Researcher: The target is a carrier domain-containing protein from Alphaproteobacteria: MLKEDDVRAWTVTFLATMLQCEAESIKSDVNFNVMGLSSVDAVIMAGAMEEHFDIEIDAALFLRNSTINSLIADLQASGIVG

The starting antibody Fv, numbered sequentially along each chain, is: VH: QVQLQESGPGLVKPSETLSLTCTVSGFLVGDHALHWVRQAPGKGLEWLGVIYRGFYTEYNTPFTSRLTISVDTSKNQFSLKLSSVTAADTAVYYCARFGLYSETHWGQGTLVTVSS VL: EIVLTQSPDFQSVTPKEKVTITCRASQSISSYLHWYQQKPDQSPKLLIKHASTLASGIPSRFSGSGSGTDFTLTINSLEAEDAATYYCQQGYHFLTTFGQGTKLEIK

Structure prediction before any mutation:
């Protein structure tokens, strides 16, 4: 089971790099499309997370979760994140 | 069964473009993150960049202006192009697939010498 | 940038002795650290993944420990074939980095 802090930190850093912004500007309660992420970007992030943590993630999980907080909560409910 | 193999010219002239190809077997290039790493003679390992799932790339900061990583899914290959090379780019170049819990695979490496 | 600093840079060692190599990260990398062995003219060989998990086919004399910023690779009874350069790699950030290496030679 993955640690929440590790997954959250990775996600923040990945998004900051993809959006070419500072990590401090990535807010866990802000909608992904408000950040400027497309559905293609969500698929990229899902694939990168799967490979990085060596887990399987249904891409639909990223499409139905609109914030980092809701994504983490869904991963916790599915037993992937502790 | 997973294998990666580098290929390309062993000698490149200064100011030209270094071009390498990694041919993979045992998996599809579009399904995994794939990396390039180099090692100058007598030096340590230097990470160059990654391509995720055949299209999203990130490069090590010193190389962002000179490095391109791309994928050819029809040949199950991915490639590296490094422009404007100097003698400092002489190194053994490796392609690799890294895994946190899954197995990590390296190619055998190919030496590229930058010389007139 | 996550900098990995290995210690020592070089060590001359006697067979059958216990050898310890350290890797210190410039920030916490949780347990996402890997150890490699590299012999001359060979590609790196994975020894330890995720700080402490022995890679397939690696002798049990190799072990790894640590989390956060401080990590250790241990060879419990050195054999002549263990003369090589050892590298740590962080897999915490997708922009992975390597330590500078530790060269072990046999006395």
């Amino acid at each position: 089971m993955l640690k929440e802090d590790d997954v959250r930190a990775w996600t923040v850093t990945f998004l900051a790099t993809m959006l070419q912004c500072e990590a401090e500007s990535i807010k866990s309660d802000v909608n992904f499309n408000v950040m400027g992420l497309s559905s293609v970007d969500a698929v990229i992030m899902a694939g990168a997370m799967e490979e990085h943590f060596d887990i399987e993630i249904d891409a639909a999980l990223f499409l139905r979760n609109s914030t980092i907080n809701s994504l983490i909560a869904d991963l916790q409910a599915s037993g992937i994140v502790g | 069964q997973v294998q990666l193999q580098e290929s390309g010219p062993g000698l490149v002239k200064p100011s030209e473009t270094l071009s390498l190809t990694c041919t993979v077997s045992g998996f599809l290039v579009g399904d995994h993150a794939l990396h390039w790493v180099r090692q100058a003679p007598g030096k340590g390992l230097e990470w160059l960049g990654v391509i995720y799932r055949g299209f999203y790339t990130e490069y090590n900061t010193p190389f962002t202006s000179r490095l391109t990583i791309s994928v050819d899914t029809s040949k199950n290959q991915f490639s590296l192009k490094l422009s404007s090379v100097t003698a400092a780019d002489t190194a053994v170049y490796y392609c690799a697939r890294f895994g946190l819990y899954s197995e990590t695979h390296w190619g055998q490496g190919t030496l590229v010498t930058v010389s007139s | 940038e996550i900098v990995l600093t290995q210690s020592p840079d070089f060590q001359s060692v006697t067979p059958k002795e216990k050898v310890t190599i350290t890797c210190r990260a410039s920030q916490s990398i949780s347990s996402y650290l890997h150890w490699y062995q590299q012999k001359p003219d060979q590609s790196p060989k994975l020894l330890i993944k995720h700080a402490s998990t022995l890679a397939s086919g690696i002798p049990s004399r190799f072990s790894g420990s640590g989390s956060g910023t401080d990590f250790t690779l241990t060879i419990n009874s050195l054999e002549a074939e263990d003369a090589a350069t050892y590298y740590c790699q962080q897999g915490y950030h997708f922009l992975t980095t390597f330590g500078q290496g530790t060269k072990l030679e046999i006395k």

Modeller: Structures and outcomes here are all computed, with each effect judged by how a prediction model scores the interface and nothing measured in a lab.

Researcher: The first round pairs H:A33K in heavy-chain loop CDR-H1 with L:Y92N in light-chain loop CDR-L3. What happens?

Modeller: The modelled interaction gets weaker. Neither design is placed reliably on the target, so contacts cannot explain why. The start remains the reference, the best design so far, on which each new variant is built.

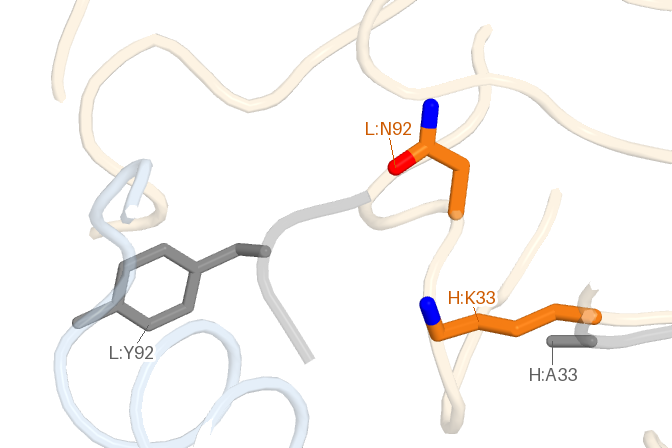
L:Y92N and H:A33K with the old binder overlaid on the new pose, old side chains gray and new ones orange; target residues, otherwise blue, are too distant to draw. Here and below, any dashes link polar atoms that lie close in one sampled model; the discussion ignores those that don't recur across predictions.

Researcher: What about H:A33R and L:Y92S, with H:E58H in CDR-H2?

Modeller: That variant is inferior by the score. Its position on the target is also uncertain, leaving no structural explanation.

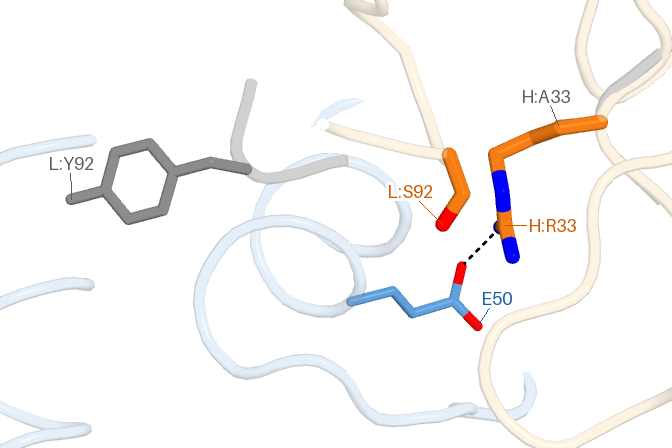
H:A33R and L:Y92S with target E50, the old binder overlaid on the new pose.

Researcher: How do H:R53N in CDR-H2 and H:G99R in CDR-H3 fare?

Modeller: The modelled interaction gets stronger, and both changes enter the reference. The complex now has a defined arrangement. H:N53 hydrogen-bonds to the backbone of target V43, while H:R99 forms salt bridges with target E51 and D54. Glycine has no side chain to offer those acids, so a long, positive arginine plausibly helps, though the two changes are not tested separately.

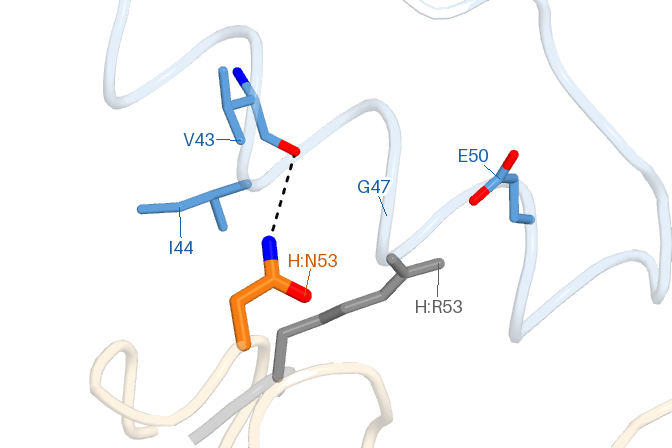
H:R53N with target V43, I44, G47 and E50.

Researcher: And H:F55G in CDR-H2 together with H:R99G?

Modeller: The result is inferior by the score, so the reference stays. There, H:F55 rests against target V40 and I44, and H:R99 bridges the two acids. Two glycines remove both a hydrophobic ring and a complementary charge, which may be why this variant has no dependable placement.

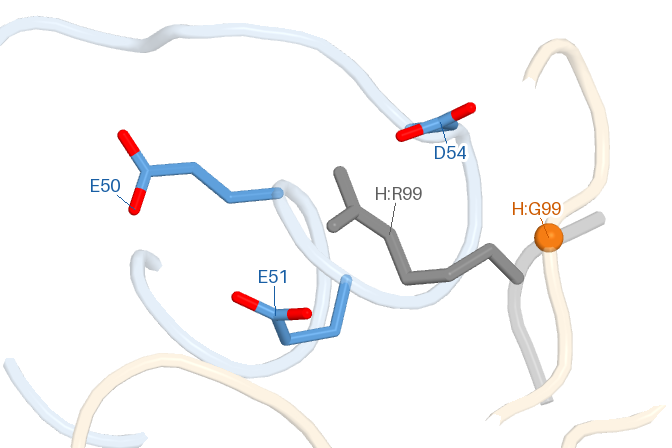
H:R99G with target E50, E51 and D54.

Researcher: What comes of H:L28S and H:H32Y in CDR-H1, plus H:N53R?

Modeller: They weaken the modelled interaction, and the pose becomes uncertain. In the reference, H:L28 has no consistent partner, H:H32 hydrogen-bonds to target E51, and H:N53 bonds to the target backbone. A bulkier tyrosine might not reproduce the histidine's bond, but any of the three changes could contribute.

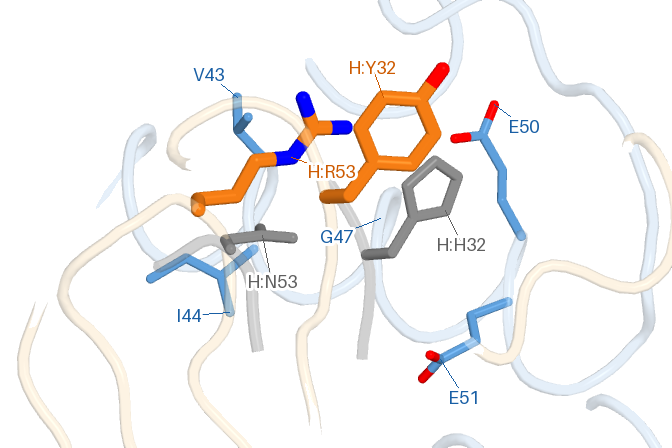
H:N53R and H:H32Y with target V43, I44, G47, E50 and E51.

Researcher: Suppose CDR-H3 takes H:F98Y and H:Y101L?

Modeller: By the score, that is inferior. H:F98 only grazes target E51 in the reference, whereas H:Y101 lies against target L2 and F53. Leucine may cover that hydrophobic pair less well than a ring, but the variant's geometry is too uncertain to tell.

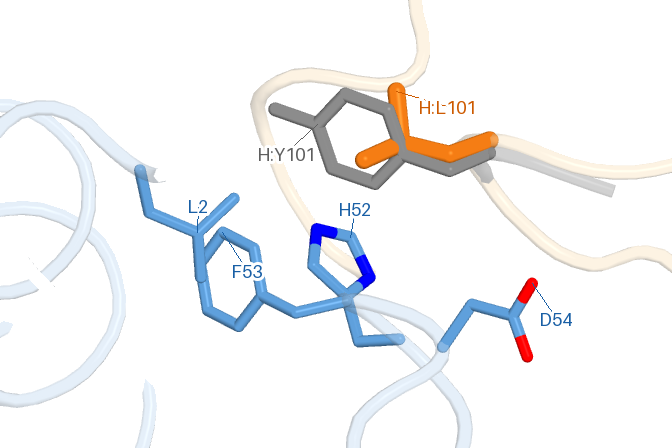
H:Y101L with target L2, H52, F53 and D54.

Researcher: This round combines H:Y52R and H:F55L in CDR-H2 with L:F94Y in CDR-L3. How does it compare?

Modeller: The modelled interaction gets much weaker, with no trustworthy pose. All three original rings cover largely nonpolar surface: H:Y52 meets target F14 and A48, H:F55 meets target V40 and I44, and L:F94 meets target T13, F14 and T17. A charged arginine seems particularly ill suited there, although its effect is not isolated.

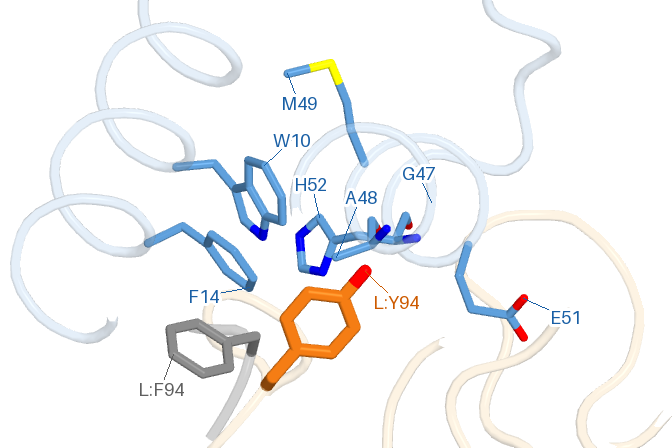
L:F94Y overlaid on the earlier pose, with target residues including W10, F14, A48 and H52.

Researcher: What do H:A33P and the CDR-L1 change L:Y32K do?

Modeller: They make the design inferior by the score and leave its placement unresolved. In the reference, H:A33 sits against target E51, while L:Y32 hydrogen-bonds to target D6 and touches target F53. Proline may distort the heavy-chain loop, and lysine, despite having a suitable charge for an acid, lacks tyrosine's flat packing face.

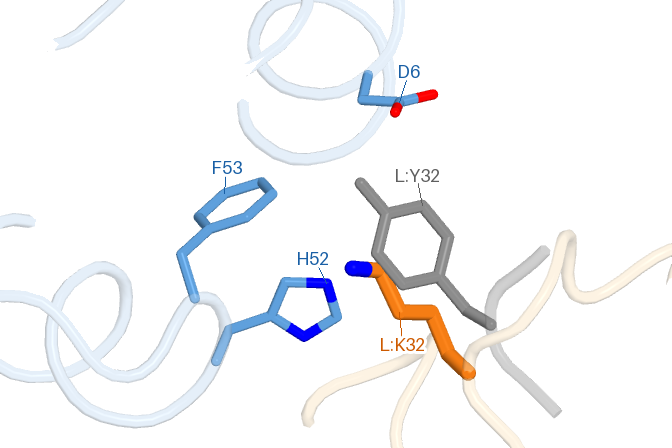
L:Y32K with target D6, H52 and F53.

Researcher: And H:Y52G with L:S30K, in CDR-L1?

Modeller: The modelled interaction is far weaker, and the new contacts cannot be read reliably. Glycine deletes the ring that covers target F14 and A48, and lysine replaces a serine that hydrogen-bonds to target D6. Both variants lacking H:Y52 fall sharply, suggesting that its ring matters, though each carries other changes.

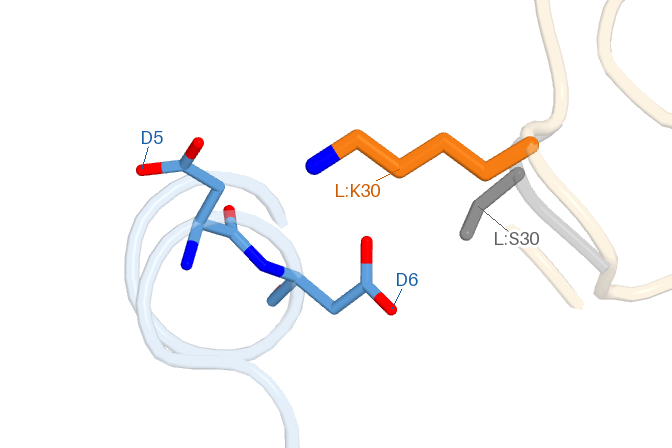
L:S30K overlaid on the earlier pose, with target D5 and D6.

Researcher: How about H:S102N in CDR-H3, alongside L:S30H and L:Y92S?

Modeller: That combination is far inferior by the score, with no settled pose. The reference uses H:S102 and L:S30 to hydrogen-bond to target D54 and D6 respectively, while L:Y92 just brushes target A9, W10 and H52. Small hydroxyl side chains may fit those acids better than their larger replacements.

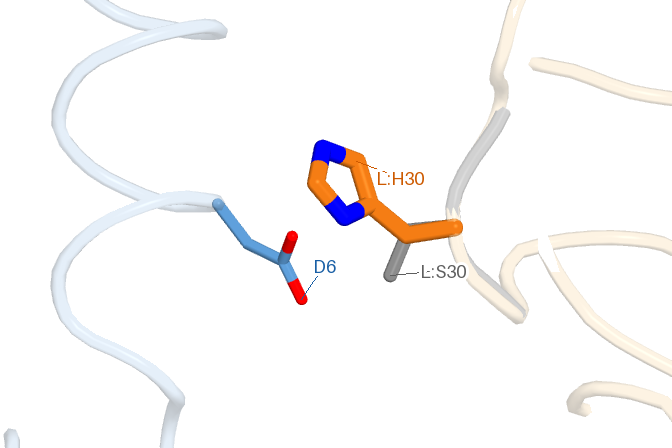
L:S30H overlaid on the earlier pose, with target D6.

Researcher: What follows from H:E58M in CDR-H2 and L:G91F in CDR-L3?

Modeller: The modelled interaction gets much stronger, and this becomes the reference. H:E58 touches only target T17, but methionine also reaches target F14. L:F91 keeps the glycine's backbone hydrogen bond to target H52 and adds packing against it. Removing a charge beside a hydrophobic patch and filling spare space could both help.

Elsewhere, H:L100 takes over from H:Y101 against target F53, and new backbone hydrogen bonds link H:Y101 to target D54 and L:Y92 to target H52.

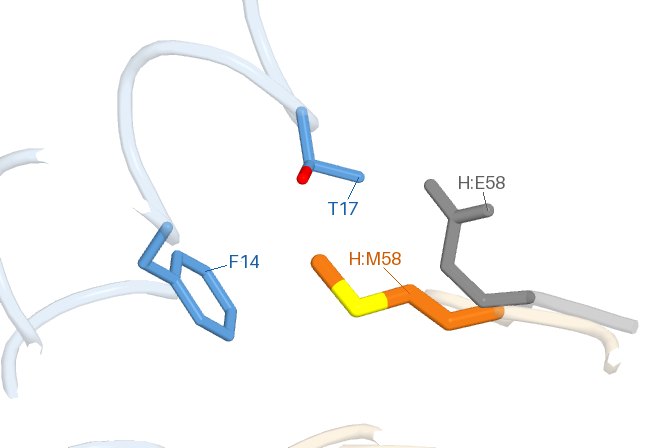
H:E58M with target F14 and T17.

Researcher: Where does a round with H:S102K, L:Y32W and L:F94I land?

Modeller: It is greatly inferior by the score. H:K102 still touches target D54 but loses the serine's hydrogen bonds. L:W32 lies against target D6, H52 and F53 without the tyrosine's bond to the acid. L:F94 spans target W10, T13, F14 and T17, whereas isoleucine reaches only target F14. Lost hydrogen bonds and reduced coverage probably add up.

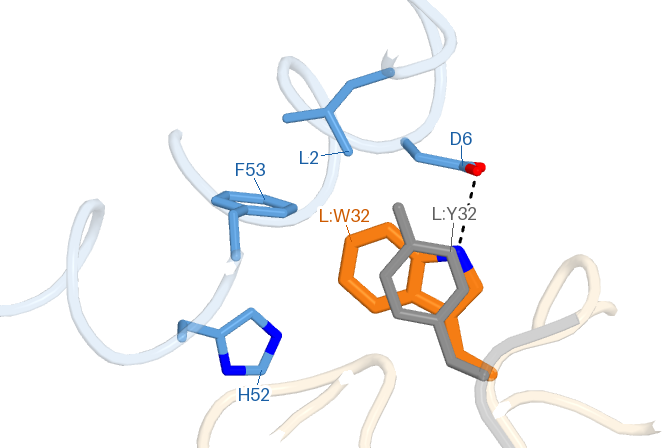
L:Y32W with target L2, D6, H52 and F53.

Researcher: And H:R99L with H:S102D?

Modeller: The modelled interaction weakens greatly. Leucine only skims target E51, giving up arginine's salt bridges to target E51 and D54. H:D102 makes no lasting contact, and neighbouring H:Y101 loses its backbone bond to target D54. The likely problem is removing a positive charge and adding a negative one opposite an acidic patch.

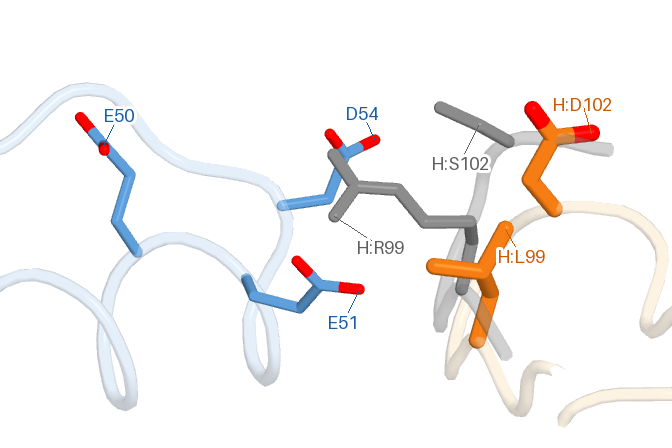
H:R99L and H:S102D with target E50, E51 and D54.

Researcher: What is the effect of H:S102R with L:F94Q?

Modeller: The pair is inferior by the score. H:R102 keeps the backbone bond to target D54 and trades the serine's side-chain bond for a salt bridge. However, L:Q94 retains only target F14 from the ring's broad footprint, and hydrogen bonds from H:A33 and H:R99 to target E51 disappear. Those losses may outweigh whatever the new bridge offers.

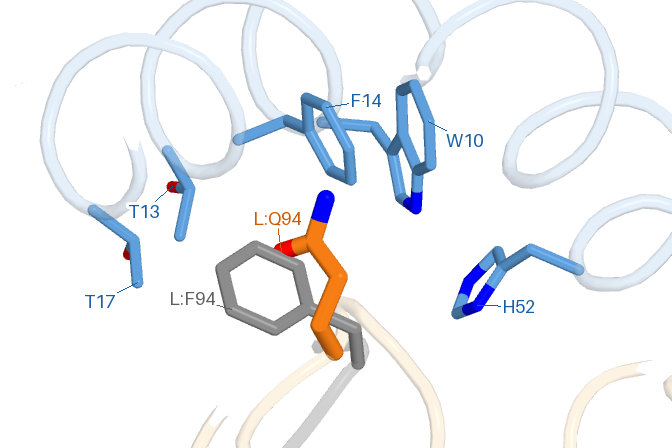
L:F94Q with target W10, T13, F14, T17 and H52.

Researcher: How does H:N53R do with L:H93L and L:F94P in CDR-L3?

Modeller: This variant is superior by the score, and all three changes join the reference. H:N53 has only glancing contacts by this stage, whereas arginine lies against target G47 and forms a salt bridge with target E50. L:L93 adds target A9 to the histidine's contact with target T13. L:P94 gives up target T17 but still covers target W10, T13 and F14, more than isoleucine or glutamine manages.

The gain comes despite H:F55 leaving target V40 and I44. Since H:N53R also appears in an inferior variant, its value may depend on the surrounding residues.

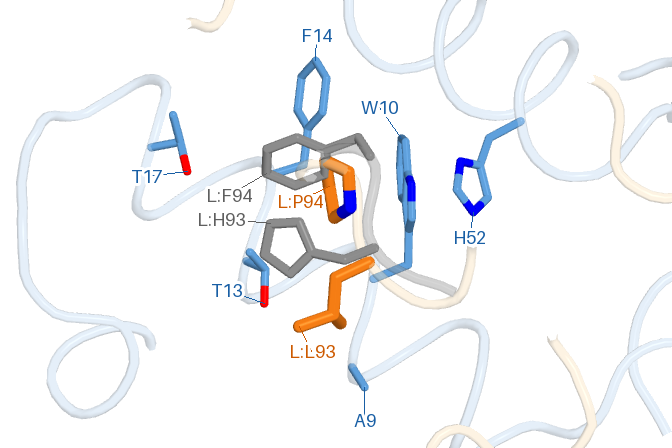
L:F94P and L:H93L with target A9, W10, T13, F14, T17 and H52.

Researcher: What about H:Y56R in CDR-H2 with L:Y32K?

Modeller: The modelled interaction becomes much weaker. H:Y56 covers target F14, M18 and I44, while arginine shifts to target V40 and I44. L:K32 touches target H52 instead of target D6 and F53, forming no salt bridge. H:H32 also loses target E51. Positive charge alone seems a poor substitute for these tyrosines, even on an acidic target.

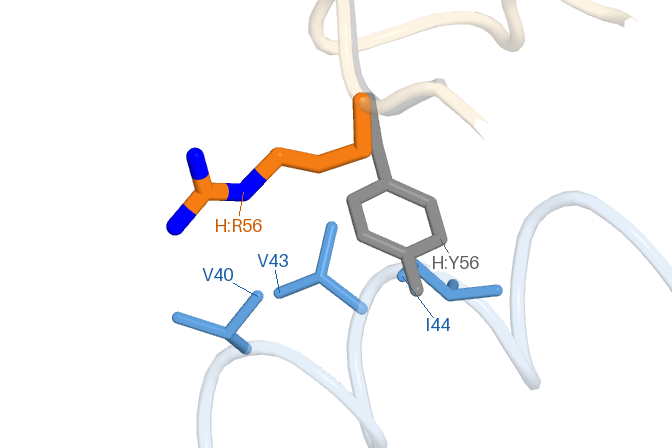
H:Y56R with target V40, V43 and I44, the old binder overlaid on the new pose.

Researcher: Which design ranks highest overall?

Modeller: The current reference, which is far superior to the start by the score and has a confidently predicted interface. It carries H:E58M, H:G99R, L:G91F, L:H93L and L:F94P, with H:R53 back as it began: VH: QVQLQESGPGLVKPSETLSLTCTVSGFLVGDHALHWVRQAPGKGLEWLGVIYRGFYTMYNTPFTSRLTISVDTSKNQFSLKLSSVTAADTAVYYCARFRLYSETHWGQGTLVTVSS VL: EIVLTQSPDFQSVTPKEKVTITCRASQSISSYLHWYQQKPDQSPKLLIKHASTLASGIPSRFSGSGSGTDFTLTINSLEAEDAATYYCQQFYLPLTTFGQGTKLEIK

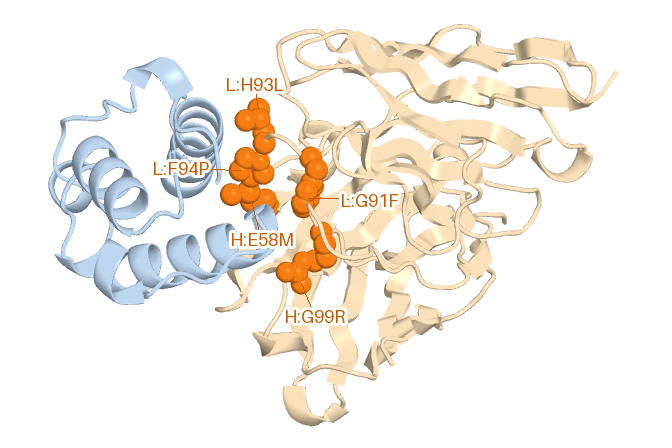
The whole final complex, with the target pale blue, the binder pale orange and side chains that differ from the start as orange spheres.

Researcher: So what does this target want from a binder?

Modeller: Every round changes several residues, so individual preferences are inferences. At the acidic patch of target E50, E51 and D54, the predictions favor arginines and compact hydrogen-bond donors. H:R99 bridges two of those acids, supported by H:R53, H:R97, H:H32 and H:S102. Target D6 takes hydrogen bonds from the hydroxyl-bearing L:S30 and L:Y32.

Around target F14, they favor aromatic or nonpolar side chains: H:Y52, H:Y56, H:M58 and proline or phenylalanine at L:94, with L:L93 alongside. L:F91 and H:L100 supply similar cover for target H52 and F53.

The predictions disfavor variants that remove H:R99, enlarge H:A33, L:S30 or H:S102, or replace H:Y52, H:Y56 or L:Y32. They favor positive charge where it reaches a target acid while leaving the neighbouring packing and hydrogen bonds largely intact.